Design review of a minibinder against bacterial symmetrical bis(5'-nucleosyl)-tetraphosphatase

A phenylalanine on a surface helix marks this site on bacterial symmetrical bis(5'-nucleosyl)-tetraphosphatase, among nonpolar neighbours, polar loops and several basic side chains. The design under review was a helical minibinder of 85 residues. All structures and binding outcomes described here were predicted, and none was measured.

Target sequence: MNIEKAKRLAKEKLPEKRYNHSLRVAETAIKLAEIYDGDTSKVELAGVLHDFCKYDDLGKMYQIVRQYELGNDLLSYGSEILHGPVCAAIMEHEYGINDEEVLMAIKYHTTGRQQMTKTEKLIFIADYIEPGRTIPGVDDIRDMAYNQGSLDKTIYEISKRTVLFLIQKDITVYNKTIDCLNYYNYSDERIKDD

Starting binder sequence: DEKEELLELFEEMFEIAEEGKEDGKSFQEIYNLAVDKFEDDFELALVFDHVFNSVLNKSGESLDDKVDSFSKKFKDFLFDEFEDS

The predicted pose of the binder on its target:
């Protein structure tokens, strides 16, 4: 699938606000790819498509989870956790995208996971920092991503903020979000006992 | 100020829900319209989704009961950080 077809599909599928968010994620991920020597074509494609299933019917998302055996643990979650995995499955099986890095960047864009590829890291970060986001304190994360030279530190800080917020609200944290947090914890590499 | 912004967002959500009920929309359709107001804040969108799912899976509830339950739970989550408990 070329980028012009992907943009057309996303524009037809998504409300204007969500389509524009997807374009901002793609543009942000391209800028990050230039800084971190990533693949600009892969991040553009993944960025444009990452929210393609965002507003799909939730019952149909559960059918996709079962049909493509995406994991029964997903059946306990809603659209914010499901739309990545469901979108990746639809892009692979119904739209013929075979690039594993693109598919995994779509699949894990909300939650992250342990041992992400560079393409995955760039989309995960771009989705959090794109210029339209109004997340409290997001400018610190933007500075870290653009100016401090470490994708992994940035990923940890995003994951930490997300997990802390969910725990404070007594909301169940998806297992891949915790795996991402723990894997990218740079403090364990620097902090001695005591 | 943050509380006032959250109150405005909640009032907009409530209006979307009442209009959706009048227009014959499903609970999922109302959710999709209302969630658009919270999507710019990644963490608030996660709360919105969590509350939606907790209400969606309740069997036997009418649309009015689901909207009312969602509004009460979501209001509680939105303003929980301003409580001393």
């Amino acid at each position: 699938m070329n980028i012009e077809k992907a943009k057309r599909l996303a524009k037809e599928k998504l409300p204007e606000k969500r389509y524009n968010h997807s374009l901002r994620v793609a543009e942000t991920a391209i800028k990050l790819a230039e800084i971190y020597d990533g693949d600009t074509s892969k991040v553009e494609l993944a960025g444009v498509l990452h929210d393609f299933c965002k507003y799909d019917d939730l019952g149909k998302m559960y059918q996709i989870v079962r049909q493509y055996e995406l994991g029964n643990d997903l059946l306990s979650y809603g659209s914010e956790i499901l739309h990545g995995p469901v979108c990746a499955a639809i892009m692979e099986h119904e739209y013929g995208i075979n690039d594993e890095e693109v598919l995994m960047a779509i699949k894990y864009h909300t939650t992250g996971r342990q041992q992400m590829t560079k393409t995955e890291k760039l989309i995960f970060i771009a989705d959090y920092i794109e210029p339209g986001r109004t997340i409290p304190g997001v400018d610190d994360i933007r500075d870290m991503a653009y100016n401090q030279g470490s994708l992994d530190k940035t990923i940890y800080e995003i994951s930490k903020r997300t997990v802390l917020f969910l725990i404070q609200k007594d909301i169940t944290v998806y297992n891949k979000t915790i795996d991402c947090l723990n894997y990218y914890n740079y403090s364990d590499e620097r902090i001695k006992d005591d | 100020d943050e509380k006032e912004e959250l109150l405005e967002l909640f009032e907009e959500m409530f209006e979307i829900a009442e209009e959706g009920k009048e227009d014959g929309k499903s609970f999922q359709e109302i959710y999709n319209l209302a969630v658009d107001k919270f999507e710019d804040d990644f963490e608030l969108a996660l709360v919105f989704d969590h509350v939606f799912n907790s209400v969606l899976n309740k069997s036997g509830e009418s649309l009015d009961d689901k909207v009312d339950s969602f509004s009460k739970k979501f209001k509680d989550f939105l303003f929980d950080e301003f409580e001393d408990s």

In the starting model, binder helix 2 lay against target Y55 and L58, and the following loop met target K17, R18, R133 and T134. Helix 3 spanned target G78 to E80 and the surface around Y128 and F165, while helix 4 reached target K169. Each round was made from, and compared with, the best design so far, called the parent. Replacements always refer to the binder.

Round 1. Once Q28Y/D49E/F77L was introduced, the design became a far weaker binder in the prediction. In the parent, binder Q28 hydrogen-bonded to the target backbone at L58, binder D49 did so at S79 and E80, and binder F77 rested on target K169 and I171. The variant could not be placed reliably. Backbone hydrogen bonds demand precise reach, which the larger side chains may have upset, but no single replacement could be blamed.

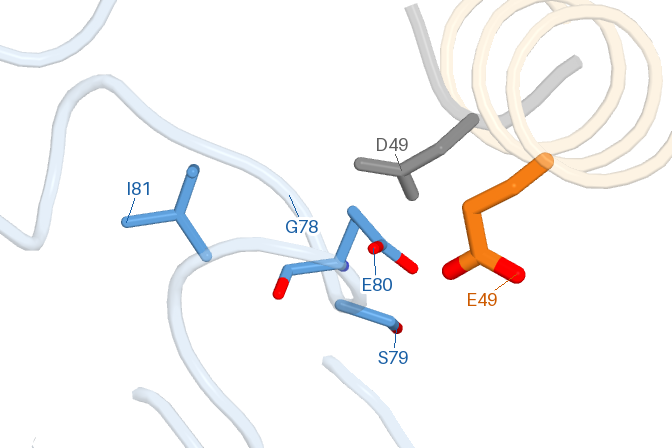
D49E beside target G78, S79, E80 and I81, with the old side chain gray, the new one orange and target residues blue. The close-ups each come from a single predicted structure, whose polar contacts are dashed; some don't hold up in repeat predictions, and the text doesn't count them.

Round 2. According to the prediction, the D36E/E43I/H50Y variant bound the target far worse than the parent. Binder D36 had contacted target K17, binder E43 had hydrogen-bonded to target Y128 while touching F165, and binder H50 had leaned on target I171. No dependable model of the new complex emerged, so the cause remained unresolved.

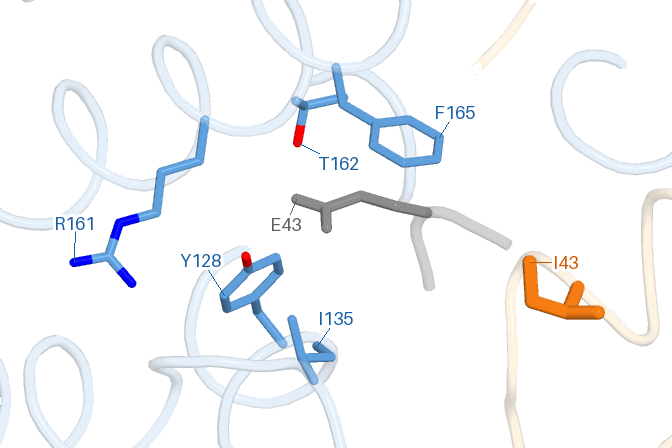
E43I, laid onto the earlier design's pose, near target Y128, I135, T162 and F165.

Round 3. With A45H/H50Y, interaction with the target was predicted to be disfavoured. Where alanine had only grazed target E80, H45 hydrogen-bonded to target R18 and lay against K54. Binder Y50 kept the contact with target I171. However, binder E39 lost its salt bridge to target K54, and binder Q28 its bond to target L58. These losses may have outweighed what the histidine added.

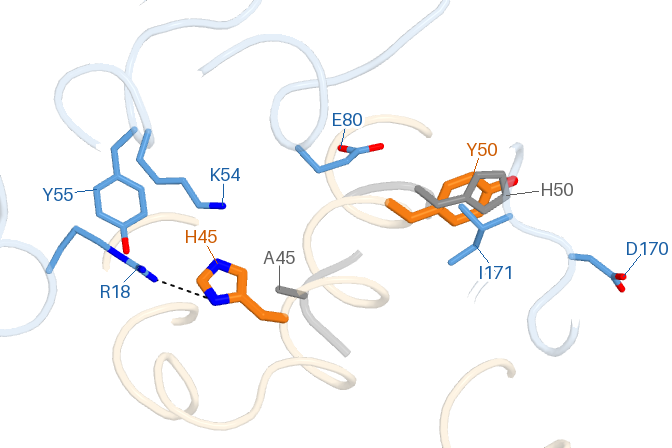
A45H and H50Y with target R18, K54, E80 and I171.

Round 4. Predicted affinity for the L46V variant went down. The leucine had reached target E80 and L166, whereas valine met F165 instead, and nearby binder F42 moved off target T110 and Y128 onto T162. The shorter, beta-branched side chain probably filled this space less well.

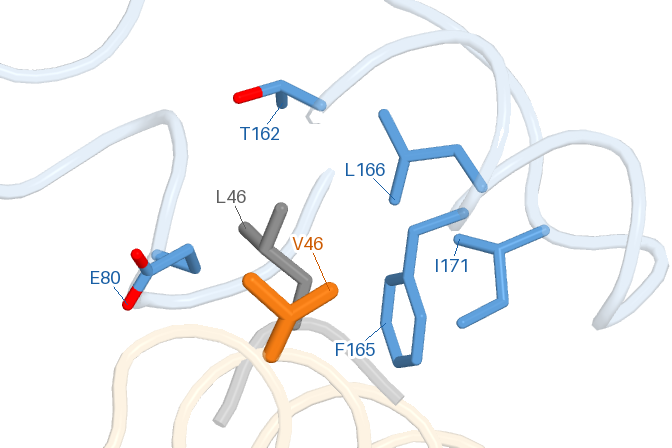
L46V among target E80, T162, F165, L166 and I171.

Round 5. Once E43K/L44P/N53H was introduced, the modelled interaction weakened sharply. Binder E43 had engaged target Y128 and F165, while binder L44 and N53 had hardly met the target. The variant's placement was too uncertain to read contacts from. Proline may have distorted helix 3, or lysine may have sat poorly near target R161, but neither was tested alone.

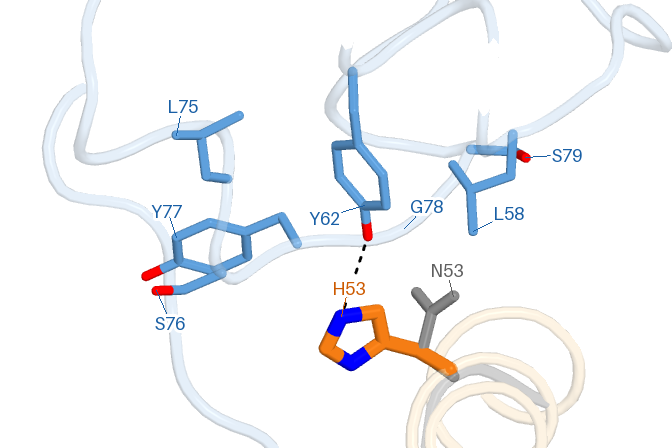
N53H near target L58, Y62, Y77 and G78.

Round 6. F42P/A45S was expected to lower affinity for the target. Binder F42 had covered target T110, Y128 and I135, whereas the smaller proline sat against R133 and I135. Serine, like alanine, only brushed target E80. Hydrogen bonds from binder E43 to target Y128 and from binder D36 to target K17 disappeared. A plausible reading was that removing the aromatic ring left target Y128 poorly engaged.

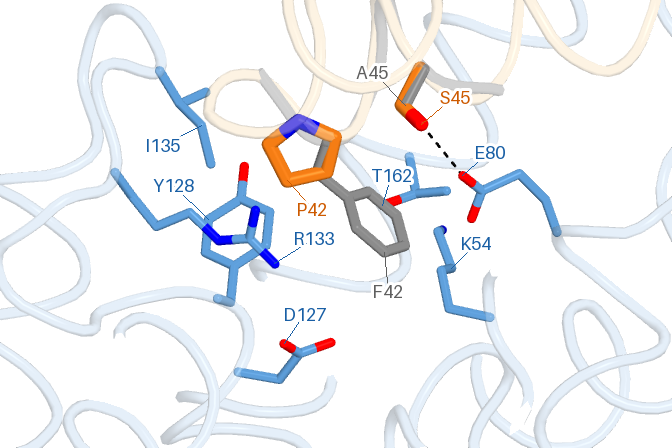
F42P and A45S with target E80, Y128, R133 and I135.

Round 7. With E39S/F77I in place, the design became a tighter predicted binder. Binder E39 had formed salt bridges with target R18 and K54, but close to the negative charge of target E80. Serine hydrogen-bonded to R18 and kept the backbone bond to target R133. Binder I77 stayed on target K169, though without the earlier backbone bond or the contact with I171. Relief of charge repulsion may have helped, but the two effects could not be separated. Both replacements were carried forward.

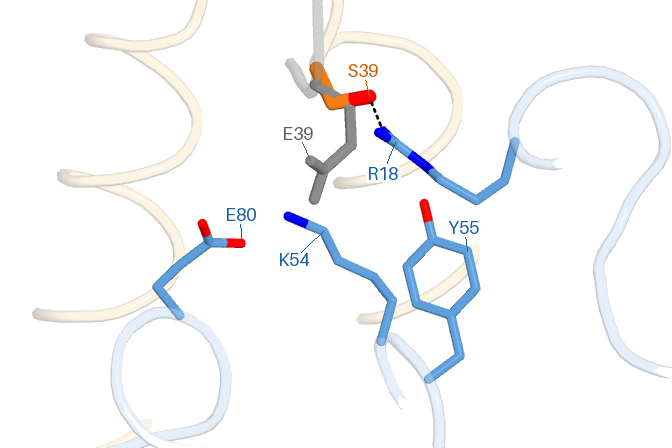
E39S beside target R18, K54, Y55 and E80.

Round 8. The prediction had the E81V variant binding worse than the new parent. Binder E81, on helix 4, had formed a salt bridge with target K169, and valine made no lasting contact. Since no other contacts changed, the missing charge pair was the likely cause.

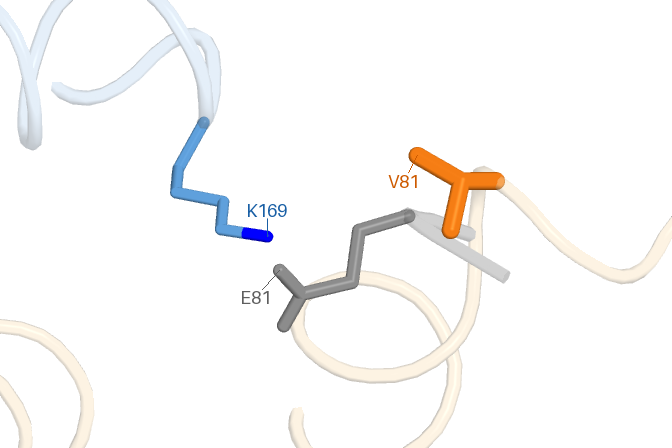
E81V beside target K169.

Round 9. With N32S, interaction with the target was predicted to be strongly disfavoured. The asparagine had lain against target Y55 and hydrogen-bonded to its backbone, while the shorter serine scarcely reached it. Binder V35 regained contact with Y55, but binder Q28 lost contacts with target D57 and L58, and binder K37 lost its backbone bond to target K17. N32 therefore appeared to help seat the whole of helix 2.

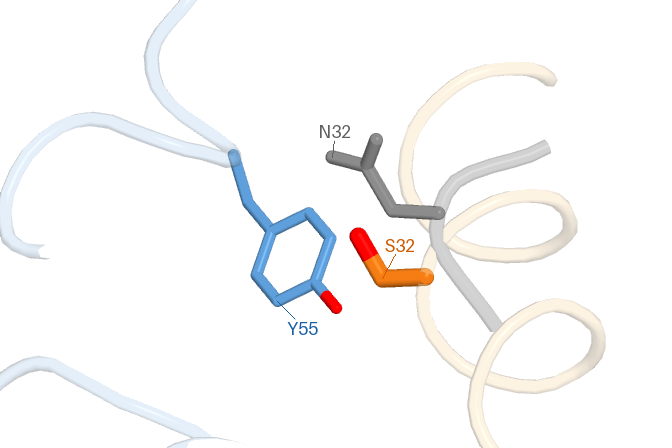
N32S beside target Y55.

Round 10. Predicted affinity for the Q28S/H50V variant fell steeply. In the parent, binder Q28 hydrogen-bonded to the target backbone at D56 and L58, and binder H50 rested on target I171. The variant gave no trustworthy binding geometry. Both new side chains were shorter and may have fallen short of these partners, though their shares of the loss were unknown.

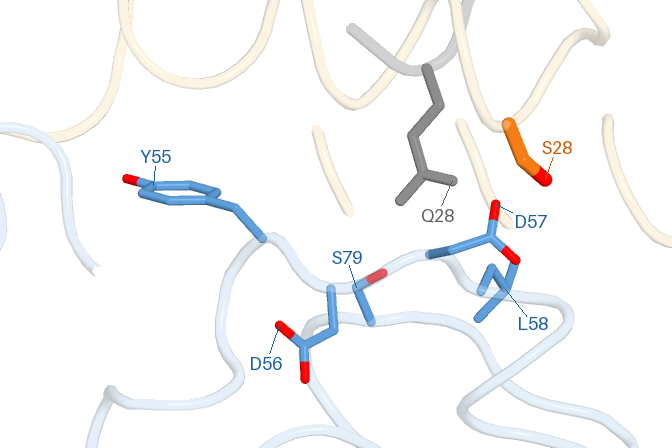
Q28S near target Y55, D56, D57 and L58.

Round 11. Once L46Y/D49V was introduced, the computed interaction weakened. Binder Y46 kept the contact with target L166 and also reached E80 and I81. Binder V49 still touched target S79 and E80, but its nonpolar side chain could not hydrogen-bond to their backbone as aspartate had. Binder Q28 also lost its bonds to the target backbone. The added packing apparently did not repay the polar losses.

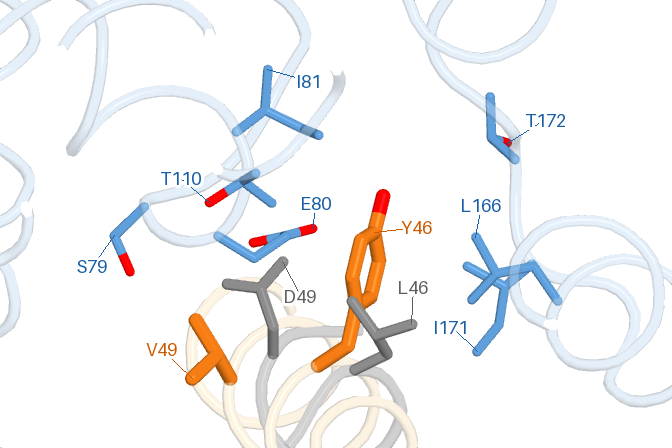
L46Y and D49V with target S79, E80, I81 and L166.

Round 12. D49H/E81R was expected to lower affinity greatly. The replacements removed the carboxylate that had bonded to the backbone of target S79 and E80, and put a positive charge where glutamate had paired with target K169. Either could have been costly, but the modelled complex was too uncertain to show the new contacts.

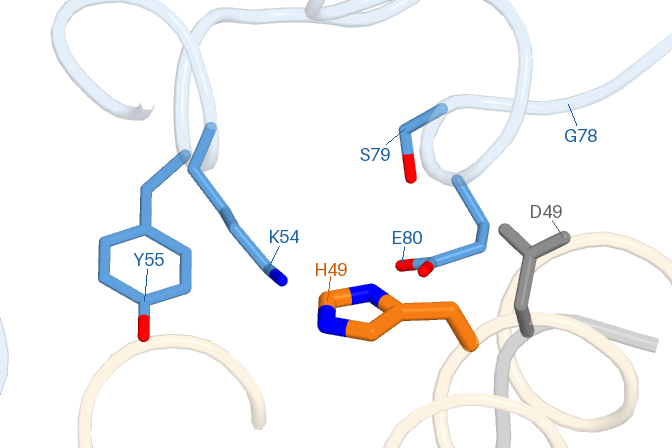
D49H near target K54, Y55, G78, S79 and E80.

Round 13. Once N32V/D40T/D49T was introduced, the design became a much weaker predicted binder. Binder N32 and D49 had both hydrogen-bonded to the target backbone, and binder D40 had made a salt bridge with target K17 and a backbone bond with T134. No credible arrangement was found for the variant. Round 9 made the loss of N32 a suspect, without clearing the other replacements.

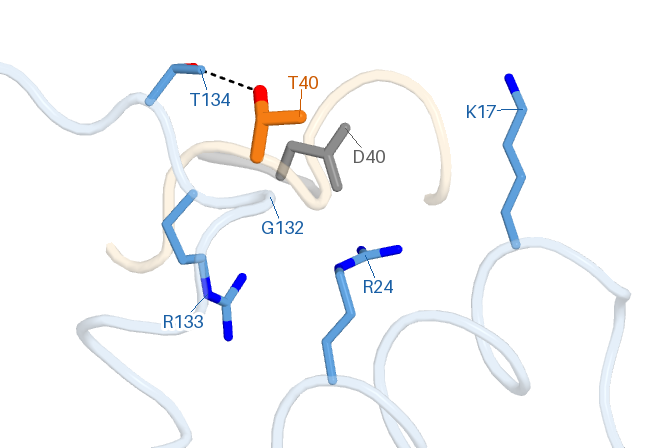
D40T near target K17, R24, R133 and T134.

Round 14. According to the prediction, the E43F variant bound the target better than the parent. Since round 7, binder E43 had merely lain against target F165, without its hydrogen bond to Y128. Phenylalanine settled among target Y128, I135, R161, T162 and F165. An aromatic ring probably suited this largely nonpolar pocket better than a carboxylate, which is costly to take out of water. The variant became the parent.

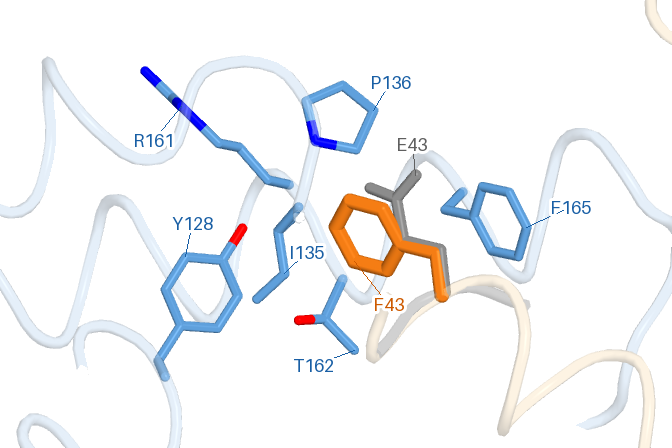
E43F among target Y128, I135, R161, T162 and F165.

Round 15. With F42P/F43Y/A45E, interaction with the target was predicted to be favoured. Binder Y43 kept most of the ring's packing and added hydrogen bonds to target Y128 and T162. Binder E45, unlike alanine, formed salt bridges with target R18 and K54, despite lying near target E80, while binder D36 and S39 let go of R18. Binder P42 gave up target T110 and Y128 and sat against R133 and I135, as in round 6. It may have been tolerable here because Y43 covered target Y128, but no replacement was isolated. All three were carried forward.

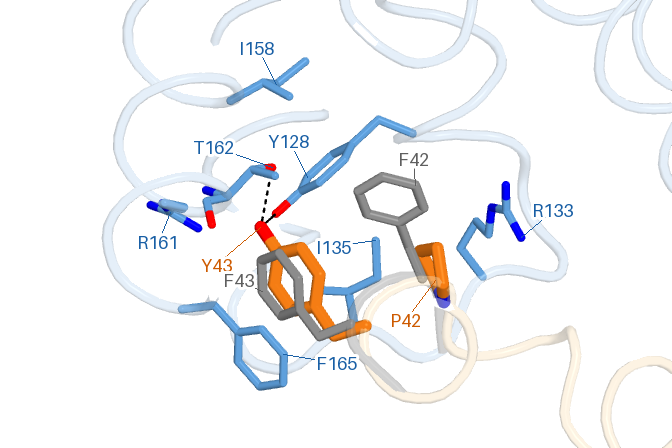
F43Y and F42P with target Y128, R133, I135, T162 and F165.

Round 16. Predicted affinity for the D40P/L46V/E81D variant dropped a long way. Binder P40 kept the bond between its backbone and that of target T134, but lost the salt bridge to K17. Binder V46 touched target E80 and no longer F165 or L166, while binder D81 still paired with target K169. The shortened side chain at position 46 probably contributed, as in round 4, and the lost charge may have added to the cost.

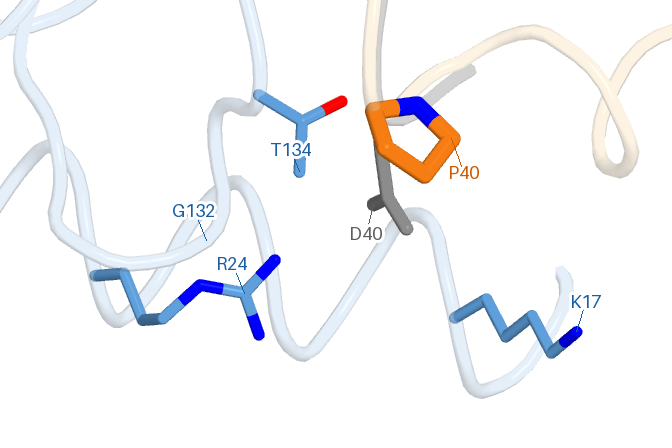
D40P near target K17, R24, G132 and T134.

The best design was the one from round 15, which differed from the start by E39S/F42P/E43Y/A45E/F77I. It was predicted to bind far better than the starting design, and its interface was modelled with confidence.

Final binder sequence: DEKEELLELFEEMFEIAEEGKEDGKSFQEIYNLAVDKFSDDPYLELVFDHVFNSVLNKSGESLDDKVDSFSKKFKDILFDEFEDS

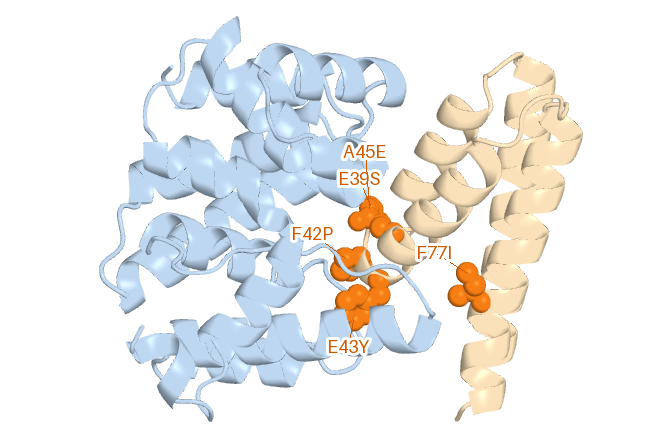
The whole final complex, with the target pale blue, the binder pale orange and side chains that differ from the start as orange spheres.

Overall, the predictions favoured an aromatic residue at binder position 43, in the pocket lined by target Y128, I135, T162 and F165. Phenylalanine helped on its own, and tyrosine added hydrogen bonds in the best design. Single replacements also supported asparagine at binder position 32 for the backbone of target Y55, leucine at 46 for reach to target L166, and an acidic residue at 81 opposite target K169.

Evidence from combined replacements was less direct. It favoured keeping binder Q28 and D49 for their hydrogen bonds to the target backbone, D40 opposite target K17, and H50 against target I171. The best design paired with target R18 and K54 through glutamate at binder position 45, with a neutral serine at 39. The predictions argued against shortening binder N32 or L46, removing the acid at 81, or trading side chains that bonded to the target backbone for nonpolar bulk. Proline called for caution: variants carrying it at 40 or 44 fared far worse, and at 42 it was retained only alongside Y43 and E45.